# Editing a minibinder against catfish Protein S100

The target was Protein S100 from Siluroidei.

Target sequence: MSKLQQGMDMIIDTFYKYAGTDKDKSTLSKAELKELLTKELGEYFGGLCNDPEALNKILKDLDTNADGKVDFQEFITMLTCITMMCNKKVPKKK

Starting minibinder: STIFTEEDFKEIKEEFKEFLKDNIDRFVDQMVKILGDDLDDEELEEMREEIRENLEDVIDELAEAFVALLKKEQKEAKKS

All structures and binding outcomes here were computed, and none was checked by experiment.

## The face of the binder's first helix

The first mutant, E11A+F16Q, ranked worse than the starting design. E11 had rested against target K3, and F16 against target L4 and I76. The mutant could not be placed on the target with confidence. A polar amide is a poor substitute for a ring between aliphatic side chains, so F16Q was the likelier cause, though it was not tested alone.

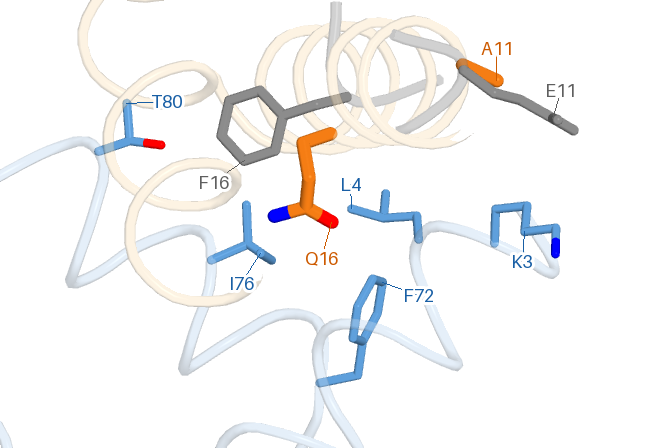
F16Q and E11A overlaid on the earlier pose near target K3, L4 and I76, with old side chains gray, new ones orange and target residues blue. The close-ups each come from a single predicted structure, whose polar contacts are dashed; only those that persist from model to model count as bonds in the text.

M31K+L35F+M47Q also scored below the starting design, still the incumbent. M31 had touched target C81, M84 and V90, L35 had met target M85 and V90, and M47, on the second helix, had reached target P91. No reliable pose emerged. Placing a charge against this nonpolar patch was plausibly costly.

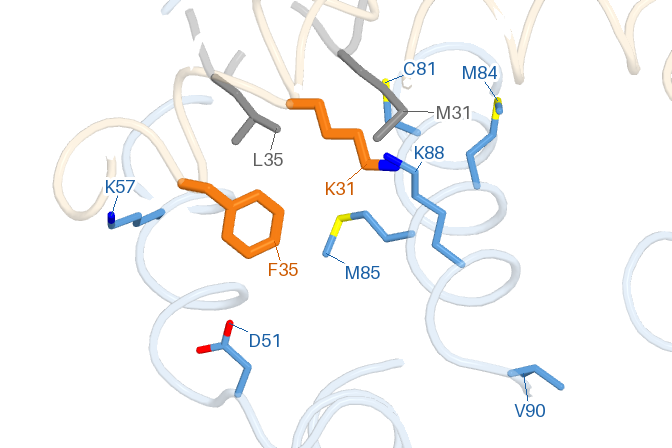
M31K and L35F near target C81, M84, M85 and V90.

F19W ranked about level with the incumbent and was not kept. Tryptophan preserved the packing on target L4, F72 and I76 but lost contact with target Q73, while binder K72 settled against target E40. The site apparently accepted a larger ring without rewarding it.

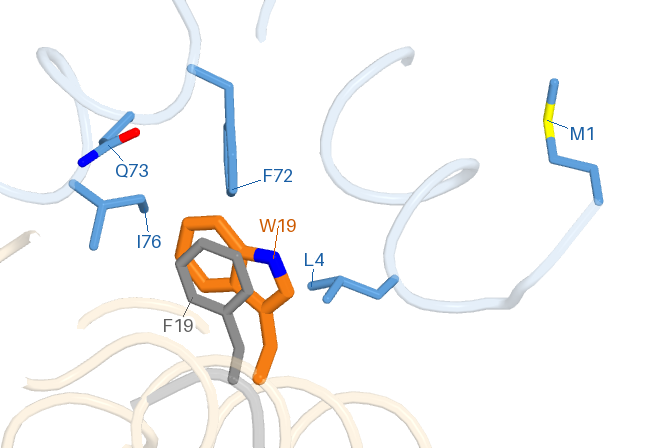
F19W beside target L4, F72, Q73 and I76.

## The second helix and the central patch

L55F+E73R left predicted binding essentially unchanged and was set aside. Binder E73 had sat near the like charge of target E40; arginine formed a salt bridge there and still touched target T14. Position 55 shifted from target M84 to T80, and binder D57 paired with target K89. The phenylalanine may have offset a gain from the charge reversal.

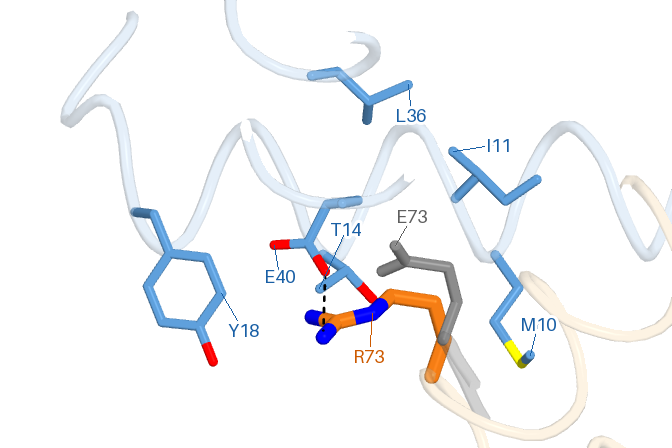
E73R among target I11, T14, L36 and E40.

M31Q+E76L ranked worse than the incumbent. Its binding mode was uncertain. Binder E76 had only grazed target Y18, whereas M31 had lain against target C81, M84 and V90. Both lysine and glutamine at 31 had now appeared in poorer mutants, suggesting that this position needed a nonpolar side chain.

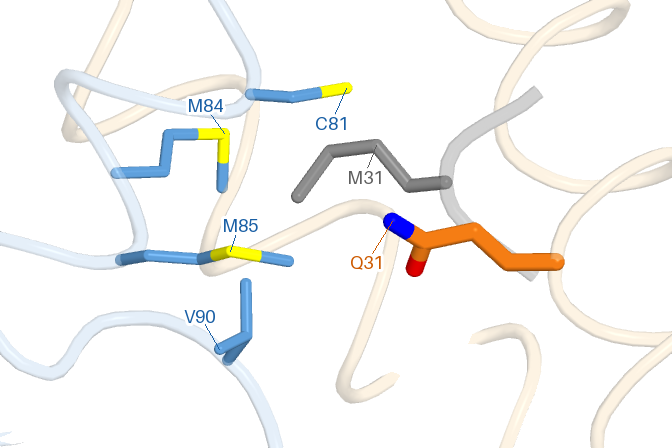
M31Q superimposed on the earlier pose, with target C81, M84, M85 and V90.

F27S+V58W was predicted to weaken binding. F27, on the first helix, had covered target I76 and T77, and V58, on the second, had leaned on target K89. Serine could have left a gap and tryptophan could have crowded its neighbors, but without a dependable pose neither idea could be checked.

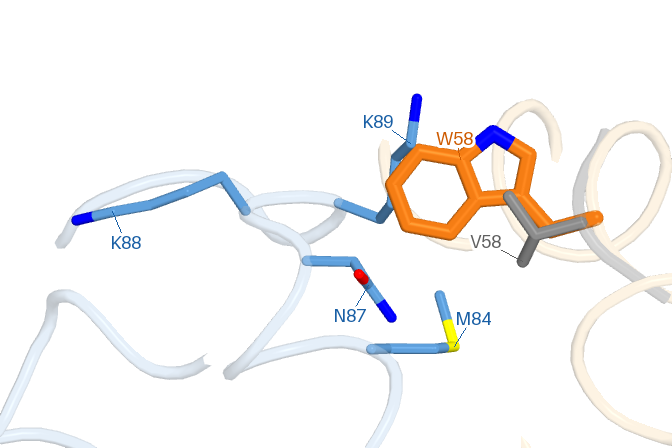
V58W placed on the earlier pose near target M84, N87 and K89.

## The rim and the loops

F4R+L69F scored below the incumbent. F4, in the binder's N-terminal loop, had lain across target Q6, G7 and M10, while L69 had touched target I11. Glycine leaves a flat spot on a helix that suits an aromatic ring, and arginine may have covered it poorly. The modelled complex was too uncertain to tell.

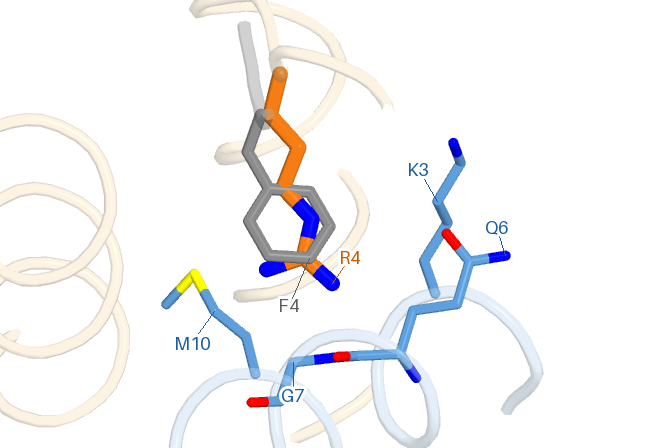
F4R overlaid on the earlier pose beside target K3, Q6, G7 and M10.

The mutant E15A+D38Y+E76M ranked worse. It had no well-defined placement. Binder E15 had hydrogen-bonded to the backbone of target K3 and L4, whereas D38 and E76 had made little or no contact. A carboxylate can cap the free backbone NH groups at the start of a helix and alanine cannot, making E15A the natural suspect.

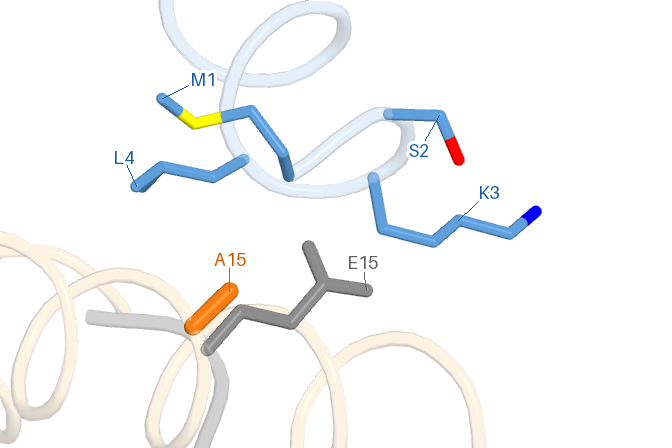
E15A set on the earlier pose next to target S2, K3 and L4.

With F19D+L69W+K72N, predicted binding weakened. The edits put an acid where F19 had met target L4, F72, Q73 and I76, enlarged the residue facing target I11, and removed the charge that had paired with target E40. Any of these might explain why no trustworthy pose was found, although burying aspartate is especially unfavorable.

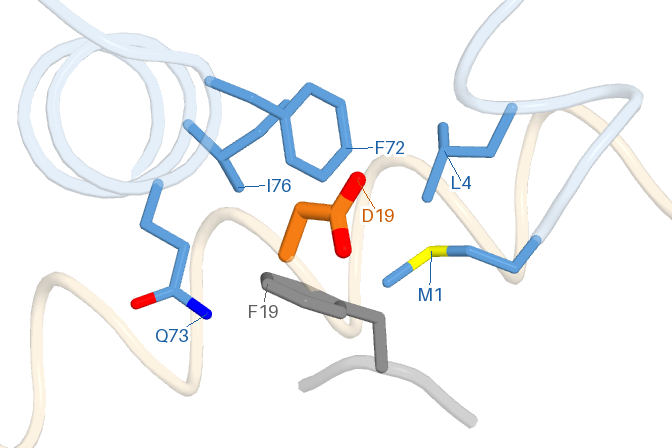
F19D superimposed on the earlier pose among target L4, F72, Q73 and I76.

D38W+K72N scored below the incumbent as well. It too lacked a clear pose. D38, in the loop between the binder's helices, had held no stable contact, while K72 had formed a salt bridge with target E40. Both K72N mutants fared poorly, consistent with a useful positive charge there, but both carried other edits.

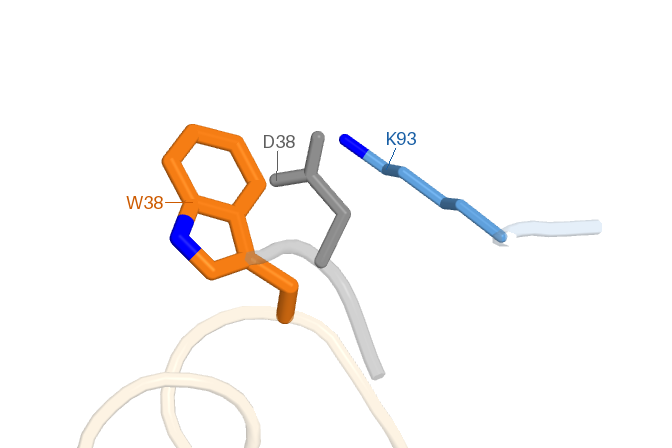
D38W placed on the earlier pose near target K93.

## The aromatic cluster around target L4

F19M+F66Y ranked worse than the incumbent. Binder F66 had nestled among target L4, I11, F75, I76 and L79, a pocket with little to offer a tyrosine hydroxyl. Methionine also removed the ring at 19 that had faced target L4, F72 and I76. Either change could have accounted for the uncertain placement.

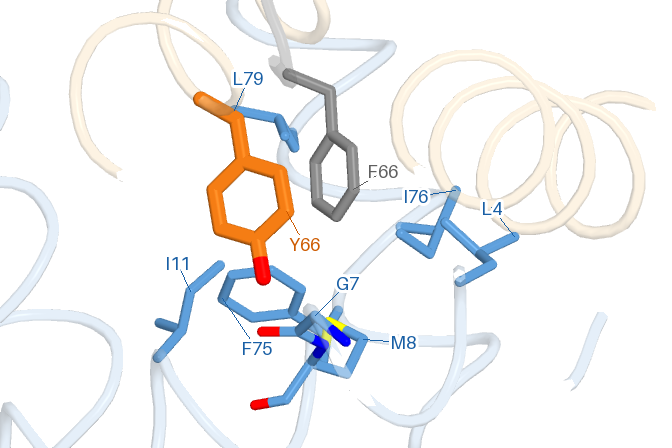
F66Y overlaid on the earlier pose among target L4, I11, F75, I76 and L79.

D8S+F16M+F66I was predicted to weaken binding. No convincing complex was obtained. Serine could not retain the salt bridge from binder D8 to target K3, and both rings replaced had packed on target L4 and I76. Together with the earlier edits at 16 and 66, this suggested that phenylalanine's shape mattered along with its nonpolar character.

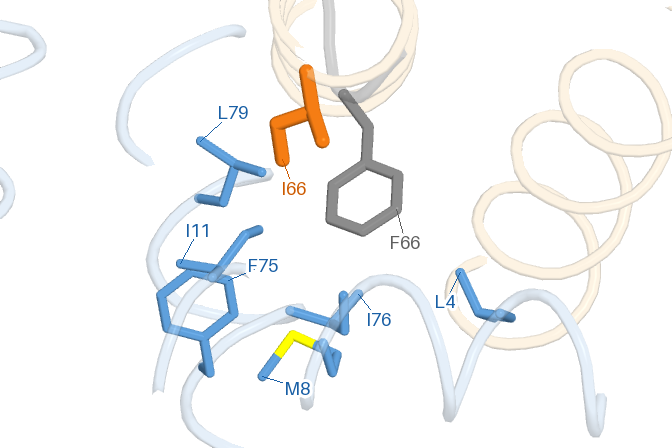
F66I set on the earlier pose beside target L4, I11, F75 and L79.

## Contacts near target T14 and the target's tail

Q30N+L70V+E73R scored above the starting design and became the incumbent. R73 replaced the repulsion from target E40 with a salt bridge, hydrogen-bonded to the side chain and backbone of target T14, and touched target I11. V70 stayed on target G7 and I11 but let go of M10, N30 remained against target T77, and binder L39 reached target K93. Arginine offered the clearest chemical gain, yet it had brought no advantage alongside L55F, so the credit stayed with the combination.

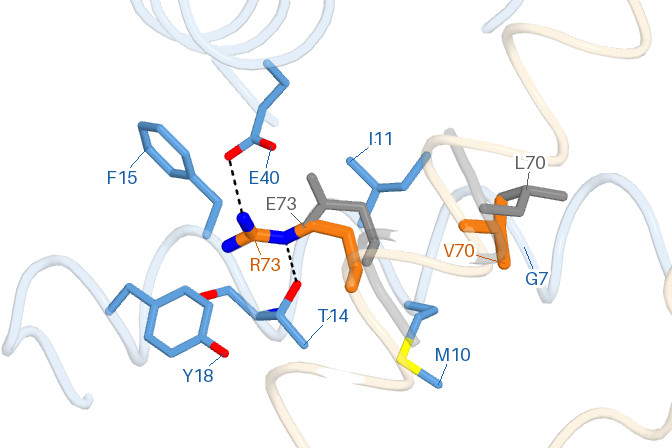
E73R and L70V near target G7, I11, T14 and E40.

I51F+V70A ranked far worse than the new incumbent. Binder I51 had rested on target P91, and V70 on target G7 and I11. Alanine may have been too short to maintain that packing, or phenylalanine too bulky beside the proline; the mutant gave no credible pose to distinguish the two.

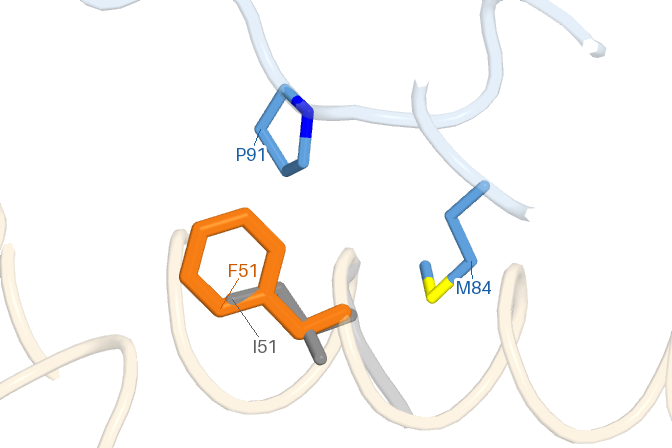
I51F superimposed on the earlier pose near target M84 and P91.

R26I+M47Y was predicted to strengthen binding, and both edits were carried forward. Binder M47 had by then only brushed target P91. Tyrosine lay against P91 and K93 in the target's tail and hydrogen-bonded to the P91 backbone, while the backbone of binder L35 bonded to target K93. I26 gave up arginine's hydrogen bond to target Q73 and scarcely touched it. A firmer hold on the tail probably outweighed that loss, although neither edit was isolated.

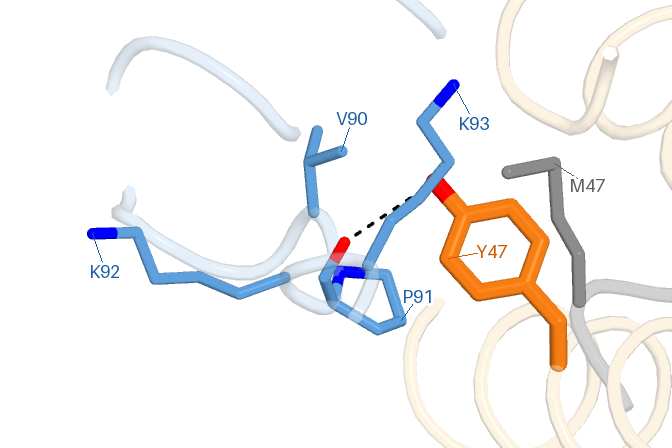
M47Y with target V90, P91, K92 and K93.

## Nonpolar packing along the helices

L35M+A65L scored far below the incumbent. M35 added target M85 to its contact with V90 but lost the backbone hydrogen bond to target K93. Binder A65 had touched target Y44, and leucine reached target L41 and L79 as well, while binder F16 lost target L79. The extra contacts did not explain the drop; perhaps leucine wedged into a space better suited to alanine.

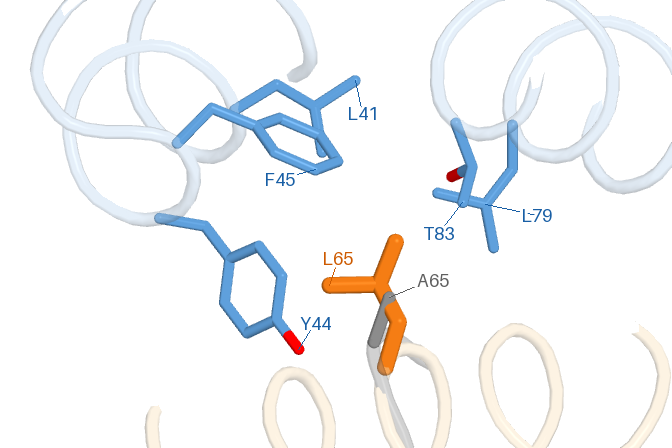
A65L among target L41, Y44, F45 and L79.

V70Y+R73F+S80Q ranked worse than the incumbent. F73 packed on target I11, T14, L36 and E40 but could make neither arginine's salt bridge nor its hydrogen bonds. Y70 bonded to the backbone of target L4 and M8, and Q80, at the binder's end, reached target K17. Meanwhile binder F66 lost target I11 and binder F16 lost target L79. The new contacts seemingly did not repay the lost polar bonds and rearranged core.

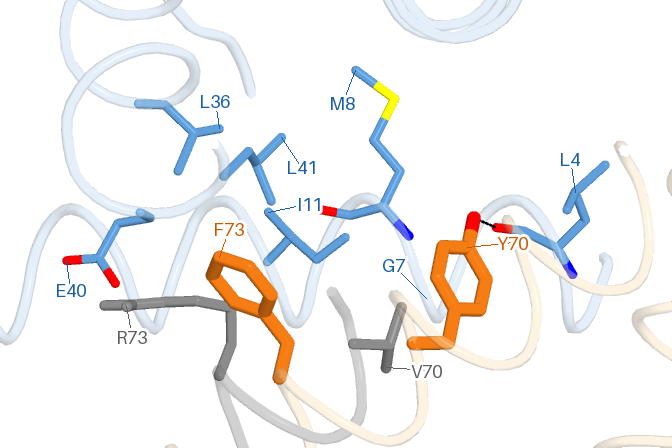
R73F and V70Y near target L4, G7, I11, L36 and E40.

L62I ranked better and took over as the incumbent. Isoleucine touched the same target residues as leucine had, L79, T80 and T83, so the contacts gave no explanation. Its branch closer to the backbone may have fitted that surface more snugly. Here the gain could be assigned to a single edit.

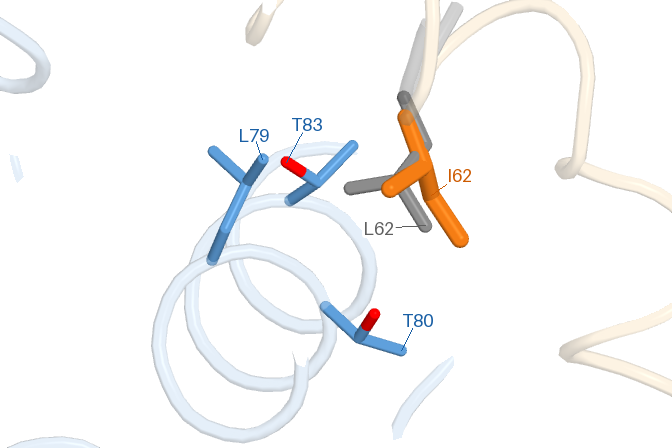
L62I against target L79, T80 and T83.

F19W+L55F+A68V scored below the incumbent and was discarded. W19 added target M8 to its partners and V68 added target L41, but F55 lost target M84, as it had before. Binder E15 also lost its hydrogen bond to the target K3 backbone, and binder F16 left target L79. F19W alone had been neutral in the starting design, so the other edits or the accumulated bulk were more likely responsible.

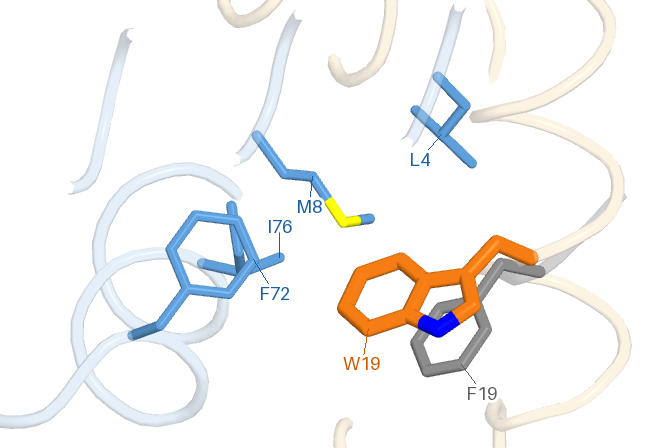
F19W among target L4, M8, F72 and I76.

## The interface as a whole

The best design carried R26I+Q30N+M47Y+L62I+L70V+E73R. It ranked far better than the start and had a confidently predicted interface.

Final sequence: STIFTEEDFKEIKEEFKEFLKDNIDIFVDNMVKILGDDLDDEELEEYREEIRENLEDVIDEIAEAFVALVKKRQKEAKKS

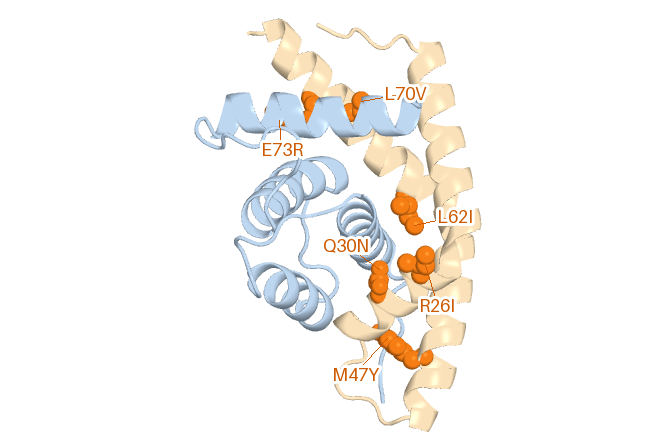
The final complex, with the target pale blue, the binder pale orange and side chains that differ from the start shown as orange spheres.

The predictions favored a nonpolar core built on binder F16, F19 and F66, covering target L4, F72, F75, I76 and L79. Tryptophan was tolerated at 19, but mutants with a polar or non-aromatic residue at any of these positions ranked worse. Along the target's last helix, the preferred design used F27, M31, L55 and I62, with N30 hydrogen-bonded to target T77. Elsewhere it kept F4 and V70 over target G7, and alanines at 65 and 68 against target Y44.

Around that core, the predictions favored complementary polar groups: binder D8 and E15 at the target's N-terminal end, and R73 and K72 facing target E40 and E43. The target's tail was held by binder Y47 and I51 on P91, and by binder L35, D38 and L39 at K93.

The changes to avoid appeared to be charge or polarity in the nonpolar patches, loss of the helix cap or salt bridges, and added bulk where small residues already fitted. Most of these preferences were inferred from combined edits, and a mutant with more contacts did not necessarily have stronger predicted binding.